The surface covered by this nanobody, on a ferredoxin from Pseudomonadota, was a set of strands mixing aromatic and charged side chains, bordered by helices and loops. All structures and outcomes here came from computation, and none were measured.

Target: MYVILTTKPDEFHTVMEDGVTSVESYDYIFYGRKRANFTIAQIDGAERITIVEDTPPNIVNKVPSKLFESFGTLEEARAELDTLTHYGSMDIELRLV

Starting nanobody: EVQLVESGGGVVQPGRSLRLSCAASGFTISNAVIHWVRQAPGKGLEWIGNIDKSGSTDYNPSLKSLVTISRDDSTNTLYLQMNSLRAEDTAIYYCAKEAGYYYGLASSVGMAYWGKGTLVTVSS

Modelled complex:
């Protein structure tokens, strides 16, 4: 099971804990600025995903992993990233890191 | 329940200024990242800029000197001030809200909610 985990600088980040394995990571570049990182990860036994808000009061969210859209293959997850960044002719790039 | 309604469009002469409004309902505007985007006839979408939760603004470098985004939290309304309008500024202008969420959505940076747009025509 593959999921797409998001980190947005100065807003929140996703913690890679036991049961979550990072497979590929992409920087989302919007008009020359990195606005997010998307990590395709495998969920293997993790029931919850930890997301930490980066502004005070720095709330810690434990989100049930079943709430994340899951993909059966890595190719399906890659395809979802591609479609979610398409806004016509806007200057958007996904950069593998 | 999230709704965005743009207004203030119309026909204006070149060189004039115009302020567009984006009335938000179903959410508190200061808890979201909201963008202004335009589409000229026969062209693709062009990003104008956004305002973040803290009230900080960011702009398309090609438009930065011509536009100003502001927000009135008491009326839950976003504004776009446009100055020195030219024919090339003729477009449908939209406001768009990011989904802003980190669970179940890879599109947390994407513009998930859009208004219907308001038409600005710059013509002599």
């Amino acid at each position: 099971m593959y999921v797409i985990l998001t980190t947005k600088p100065d807003e929140f980040h996703t913690v890679m804990e036991d049961g979550v394995t990072s497979v590929e990571s992409y920087d989302y570049i919007f008009y020359g600025r990195k606005r997010a990182n998307f990590t395709i990860a495998q969920i293997d036994g993790a029931e919850r995903i930890t997301i930490v808000e980066d502004t005070p009061p720095n709330i810690v969210n434990k989100v049930p992993s079943k709430l994340f859209e899951s993909f059966g293959t890595l190719e399906e997850a890659r395809a979802e990233l591609d479609t979610l960044t398409h806004y016509g002719s806007m200057d958007i790039e996904l950069r593998l890191v | 329940e999230v709704q965005l309604v743009e207004s203030g469009g119309g026909v204006v002469q070149p060189g004039r200024s115009l302020r567009l409004s984006c009335a938000a309902s179903g959410f508190t505007i200061s808890n979201a990242v909201i963008h202004w985007v335009r589409q000229a006839p026969g062209k693709g979408l062009e990003w104008i800029g956004n305002i973040d939760k803290s009230g900080s603004t960011d702009y398309n470098p090609s438009l930065k000197s011509l536009v100003t985004i502001s927000r009135d939290d008491s009326t839950n309304t976003l504004y776009l001030q446009m100055n020195s309008l030219r024919a090339e500024d003729t477009a449908i202008y939209y406001c768009a809200k990011e989904a802003g969420y980190y669970y179940g959505l890879a599109s947390s940076v994407g513009m998930a909610y859009w208004g219907k747009g308001t038409l600005v025509t710059v013509s002599s």

Numbering runs sequentially along each chain, without an antibody scheme. Initially, the binder's CDR3 lay across the strands, while its framework met target Phe30, Tyr31 and Met90.

Step 1 was G110H, at a CDR3 glycine that grazed target Tyr87. Computed binding went up, making this the running best. The histidine packed against target Leu84 and Tyr87 and hydrogen-bonded to both, reaching the leucine through its backbone. It probably filled space that glycine had left empty.

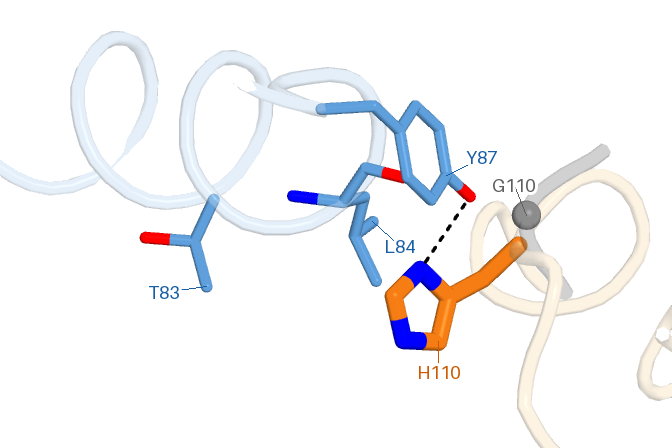
G110H beside target Thr83, Leu84 and Tyr87, with the old residue gray, the new one orange and the target's residues blue. In every panel, a dashed line is a polar contact in that particular model; only those that persist from model to model count as bonds in the text.

Step 2, D52F, replaced a CDR2 aspartate with no stable target contact. The swap was predicted to improve binding and was kept. The phenylalanine only brushed target Arg35, but that arginine traded its salt bridge with binder Glu98 for bonds to binder Asn50 and Asp58, so the benefit may have been indirect.

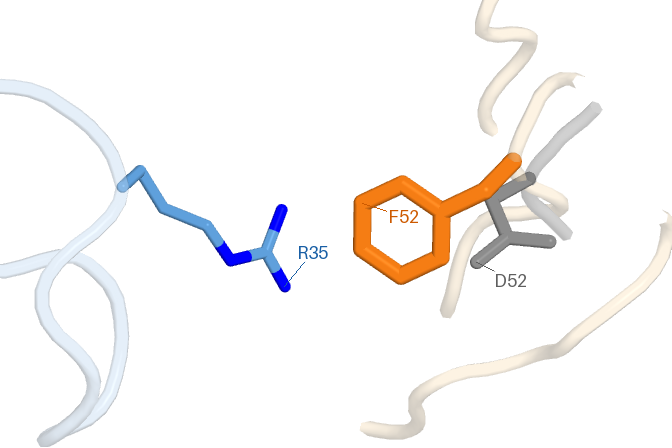
D52F beside target Arg35.

Step 3 tried Y59D, at a CDR2 tyrosine that skimmed target Arg33. Computed binding was essentially unchanged, and the tyrosine stayed. The aspartate found no lasting partner, suggesting that this peripheral position contributed little.

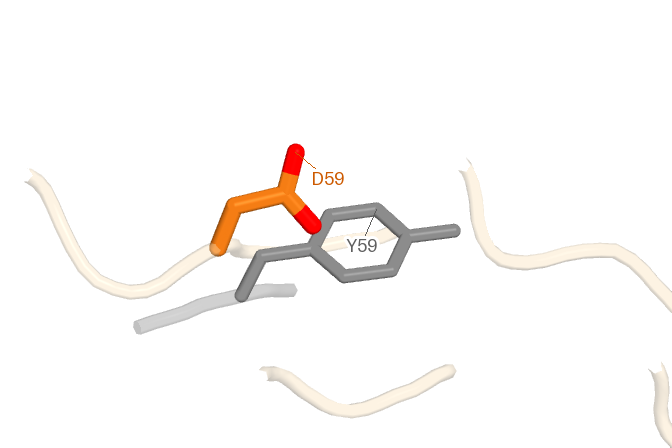
Y59D, with no target residue close enough to draw.

Step 4, E98D, shortened a CDR3 glutamate that formed a salt bridge with target Lys8 near the like-charged target Glu11. It was computed to be unfavorable and was dropped. Aspartate kept both relationships, but the bridges from binder Lys53 to target Glu11 and binder Asp58 to target Arg35 disappeared. Reaching the lysine with a shorter side chain may have strained the surrounding network.

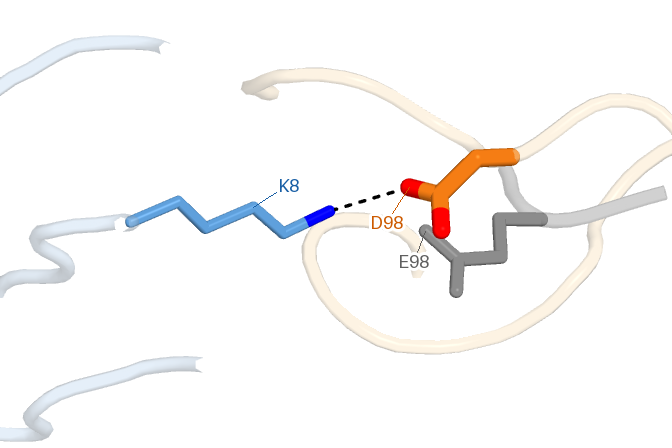
E98D beside target Lys8.

Step 5 combined V33N, N50D and L105R, one in each CDR. Val33 had grazed target Glu11, Asn50 had hydrogen-bonded to target Arg35, and Leu105 had rested on target Phe68. Computed binding went up, and all three were carried forward. Asn33 hydrogen-bonded to target Glu11 and Asp50 formed a salt bridge with target Arg35, while Arg105 made only glancing contacts. The polar pairings were a plausible cause, though no swap was isolated.

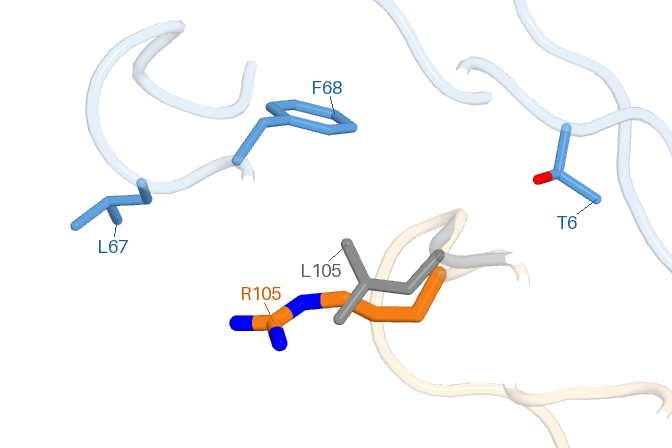
L105R near target Thr6, Leu67 and Phe68.

Step 6 was V109F, at a CDR3 valine nestled against target Lys8, Tyr28 and Phe38. It was predicted to impair binding, so valine stayed. The ring kept those neighbors and added target Ala36, but hydrogen bonds from binder Ala106 to target Thr6 and binder His110 to target Leu84 were lost. The extra bulk probably nudged the loop out of place.

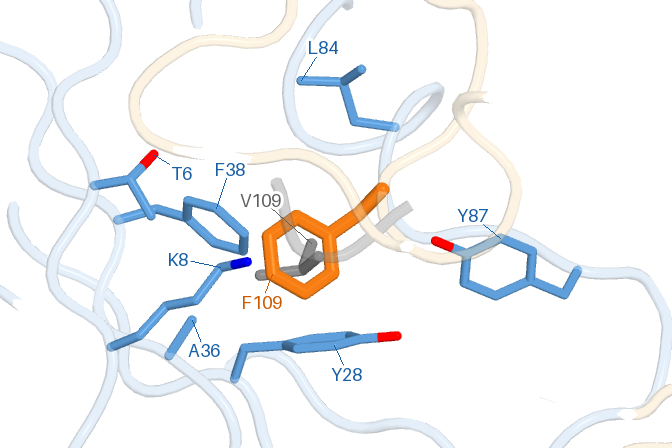
V109F among target residues including Lys8, Tyr28, Ala36 and Phe38.

Step 7 made Y101G, S108A and A112D in CDR3. Tyr101 had covered target Phe12, Ile51 and Glu53 and hydrogen-bonded to Asn61. Ser108 had touched target Phe12 and bonded through its backbone to Lys8, while Ala112 had no regular partner. The set was computed to be favorable and became the running best.

The pose shifted, leaving Gly101 just grazing target Phe12, Ala108 against target Tyr28 and Asp112 unengaged. Binder Tyr102 took over the packing on target Phe12 and Ile51, and binder Glu98 regained target Arg35. Removing one ring may have made room for its neighbor, although the credit could not be divided among the swaps.

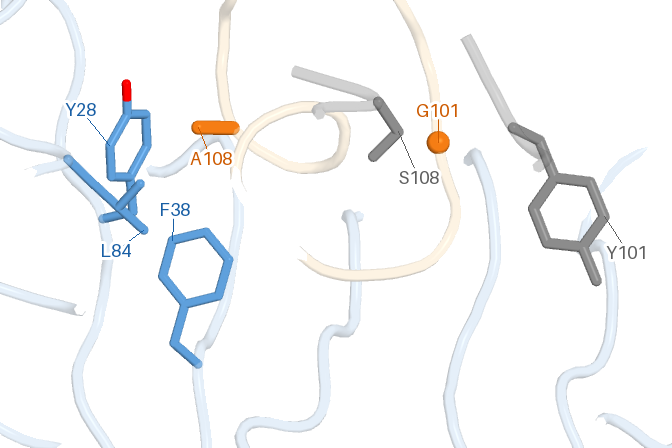
S108A and Y101G with target Tyr28, Phe38 and Leu84, the old binder laid onto the new pose.

Step 8 brought Y103G, S107G and V109F to the same loop. Tyr103 had leaned on target Leu67 and Phe68, Ser107 had hydrogen-bonded to target Thr6 and Lys8, and Val109 had sat against target Tyr28, Phe30 and Arg35. Computed binding went down sharply, and the set was discarded. Phe109 kept similar packing, but both glycines scarcely reached their former partners. Lost side-chain contacts and a floppier loop were likely contributors.

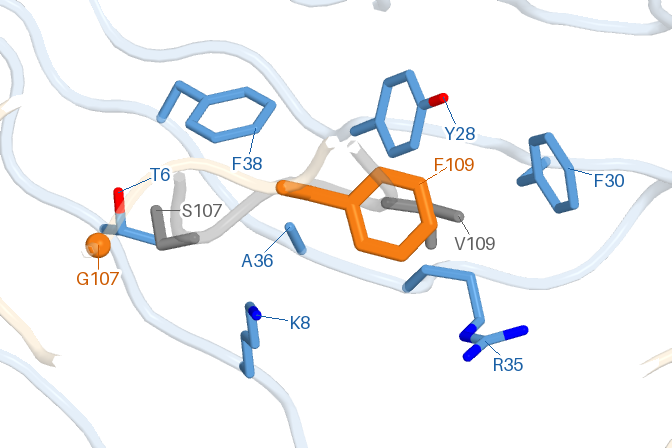
V109F and S107G near target Thr6, Lys8, Tyr28 and Phe30, the old binder laid onto the new pose.

Step 9 grouped G101I, Y102V and H110W. Gly101 had brushed target Phe12, and His110 had rested on target Tyr87. Tyr102 had packed against target Phe12 and Ile51 while hydrogen-bonding to Glu53 and Asn61. The combination was predicted to impair binding greatly and was rejected. In a shifted pose, Ile101 met target Phe12 and Glu53 and Trp110 spread from target Lys8 to Tyr87, but Val102 held nothing steadily. The added packing apparently could not replace the tyrosine's fit.

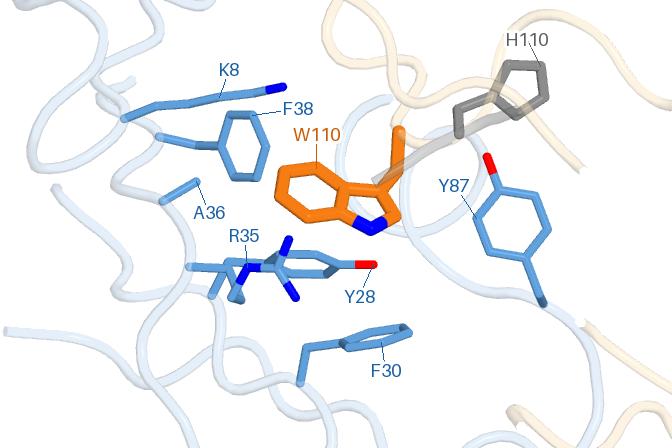
H110W among target residues including Lys8, Tyr28, Phe30 and Tyr87.

Step 10 introduced Y102E, R105L and S107R. Tyr102 had occupied the target's Phe12 and Glu53 patch, Arg105 had by now hydrogen-bonded to target Thr83 and leaned on Leu84, and Ser107 had held target Thr6. The swaps were computed to be strongly unfavorable, and none was kept. Glu102 had no stable contact, and the other two touched only lightly. Repulsion from target Glu53 may have compounded the loss of hydrogen bonds.

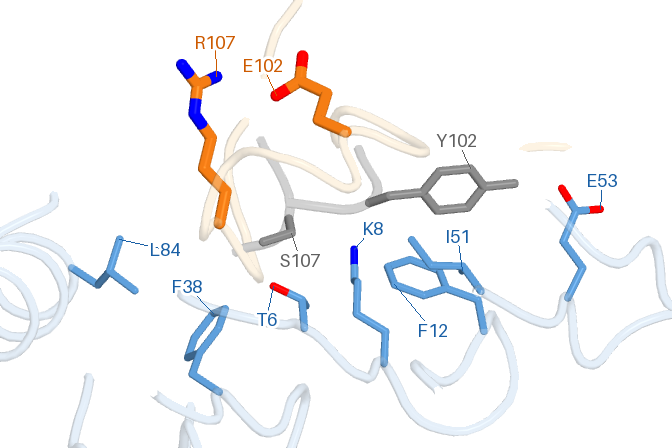
S107R and Y102E near target Thr6, Lys8, Phe12 and Glu53.

Step 11 tested G101Y, R105S and H110I, where the old residues had met target Phe12, Thr83 and Tyr87, respectively. Computed binding went far down, leaving the running best unchanged. The pose moved, and Ser105 and Ile110 made only faint contacts. Tyr101 reclaimed its earlier patch while binder Tyr102 lost target Phe12 and Glu53, suggesting that the two rings competed for one site.

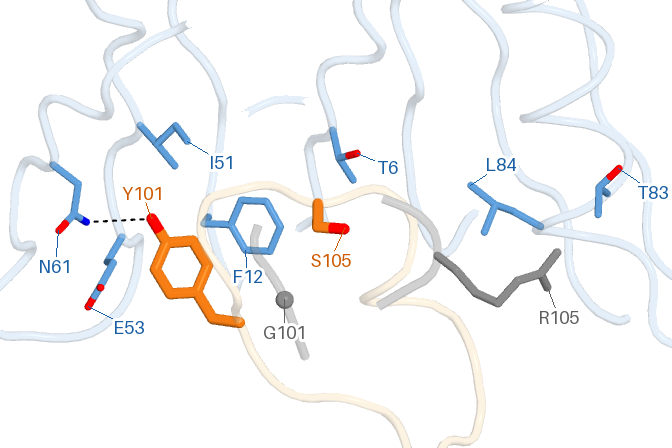
G101Y and R105S near target Phe12, Glu53, Asn61 and Thr83.

Step 12 was Y103M, R105Y and S107M. Tyr103 had lain on target Leu67 and Phe68, with Arg105 bonded to target Thr83 and Ser107 to target Thr6. This was predicted to impair binding severely and was set aside. Met103 had no settled partner, Tyr105 turned to target Leu67 and Phe68, and Met107 bonded to target Thr6 only through its backbone. Losing the polar side-chain anchors probably contributed.

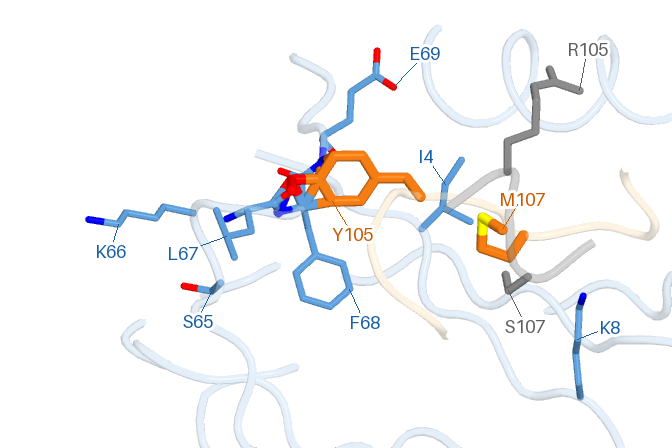
R105Y and S107M near target Lys8, Leu67 and Phe68, the old binder laid onto the new pose.

Step 13, E98S, replaced the glutamate bridging target Lys8 and Arg35. Computed binding went down steeply, so glutamate remained. Serine made no persistent contact, and binder Asn33 lost its hydrogen bond to target Glu11. As a lone swap, this was good evidence that the salt bridges outweighed any repulsion from target Glu11.

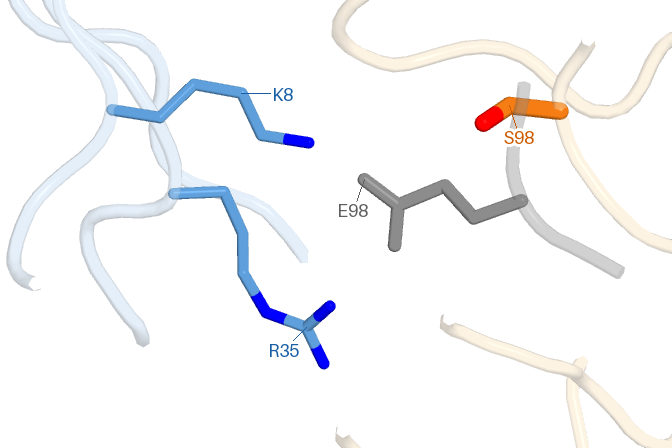
E98S beside target Lys8 and Arg35.

Step 14 combined Y102S, R105F and A108R, at residues that had engaged the target's Phe12 patch, Thr83 and Tyr28, respectively. It was computed to be highly unfavorable and was dropped. With the pose altered, Ser102 lost contact, Phe105 skimmed target Thr6, and Arg108 offered only a backbone hydrogen bond to target Lys8. Binder Tyr103 moved over to target Ile51 and Asn61, apparently an inadequate stand-in for the missing ring.

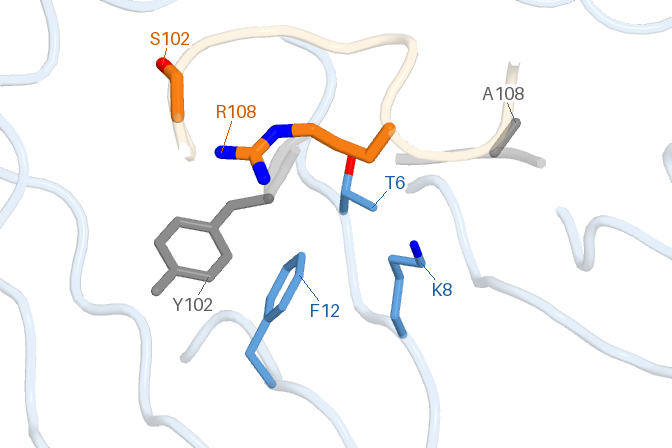
Y102S and A108R near target Thr6, Lys8 and Phe12, the old binder laid onto the new pose.

Step 15 made G101W, R105H and V109T. Gly101 had grazed target Phe12, Arg105 had held target Thr83, and Val109 had packed against target Tyr28, Phe30 and Arg35. Computed binding went down by a wide margin, and the running best stood. In a shifted pose, His105 met target Thr6 and Leu84, and Thr109 met target Tyr28 and Phe38. Trp101 took target Phe12 and Ile51 from binder Tyr102, again suggesting competition.

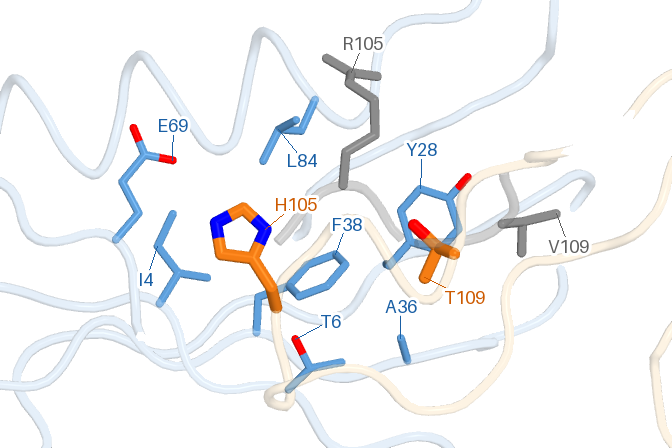
V109T and R105H near target Thr6, Tyr28, Phe38 and Leu84.

Step 16 tried R105K, S107T and V109T, at residues hydrogen-bonded to target Thr83, Thr6 and Tyr28, respectively. The set was predicted to impair binding and was not adopted. Lys105 formed a salt bridge with target Glu80 instead, Thr107 made only light contacts, and Thr109 kept valine's packing partners. Even these conservative swaps seemed unable to reproduce the hydrogen-bond geometry at 105 and 107.

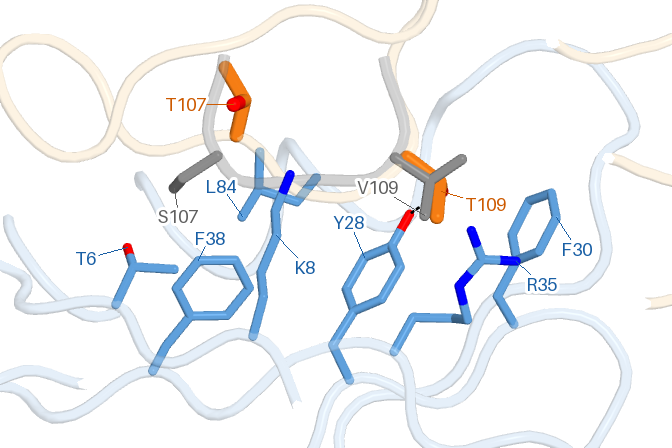
V109T and S107T near target Thr6, Lys8, Tyr28 and Phe30.

Step 17 joined Y102S, R105F and V109I, where the old residues had held the target's Phe12 patch, Thr83 and Tyr28 region, respectively. It was computed to be very unfavorable and was discarded. Ile109 preserved valine's contacts, but Ser102 disengaged and Phe105 moved to target Glu69, making those two the likelier causes.

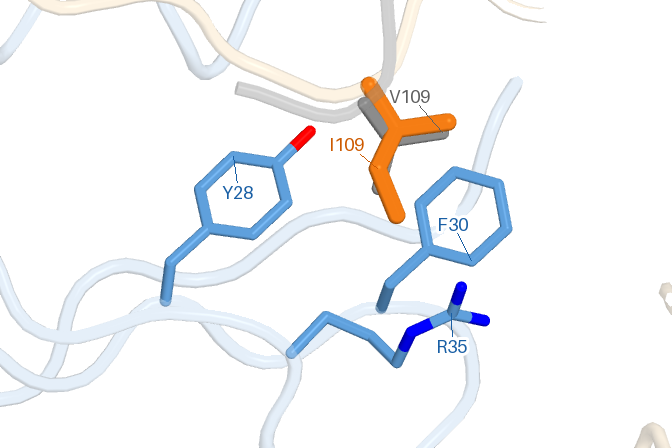
V109I beside target Tyr28, Phe30 and Arg35.

The overall best was the design from step 7, carrying V33N, N50D, D52F, Y101G, L105R, S108A, G110H and A112D. Its predicted binding was far better than the starting nanobody's, and its interface was modelled with confidence.

Final nanobody: EVQLVESGGGVVQPGRSLRLSCAASGFTISNANIHWVRQAPGKGLEWIGDIFKSGSTDYNPSLKSLVTISRDDSTNTLYLQMNSLRAEDTAIYYCAKEAGGYYGRASAVHMDYWGKGTLVTVSS

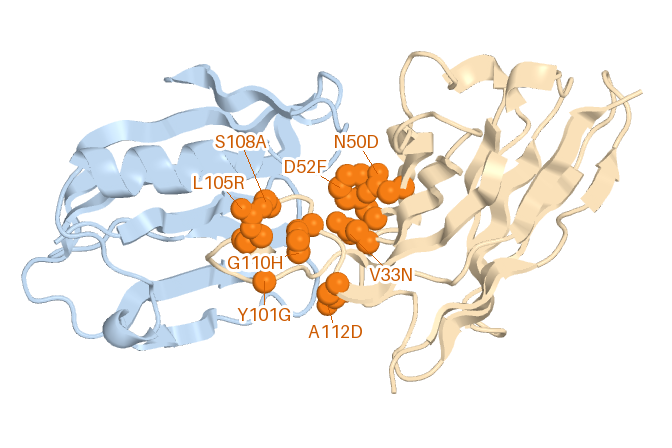
The whole final complex, with the target pale blue, the binder pale orange and side chains that differ from the start as orange spheres.

For this target, the predictions favored a long acidic side chain at binder position 98, reaching target Lys8 and Arg35. Single swaps supported that preference, along with histidine at 110 against target Tyr87, phenylalanine at 52 beside target Arg35, and valine over phenylalanine at 109. Binder Asp50 and Asp58 completed the acidic ring around target Arg35, Asn33 paired with target Glu11, and framework Trp47 covered target Phe30 and Tyr31.

Combined swaps pointed, less directly, to tyrosine at binder 102, whose ring suited target Phe12 and Ile51 and whose hydroxyl suited Glu53 and Asn61. They also favored glycine at 101 to leave it room, tyrosine at 103 on target Leu67 and Phe68, arginine at 105 for target Thr83, and a small serine at 107 for target Thr6. The changes to avoid, by these predictions, were shortening or neutralizing binder Glu98, removing or crowding Tyr102, and adding bulk to CDR3 at the expense of its hydrogen bonds.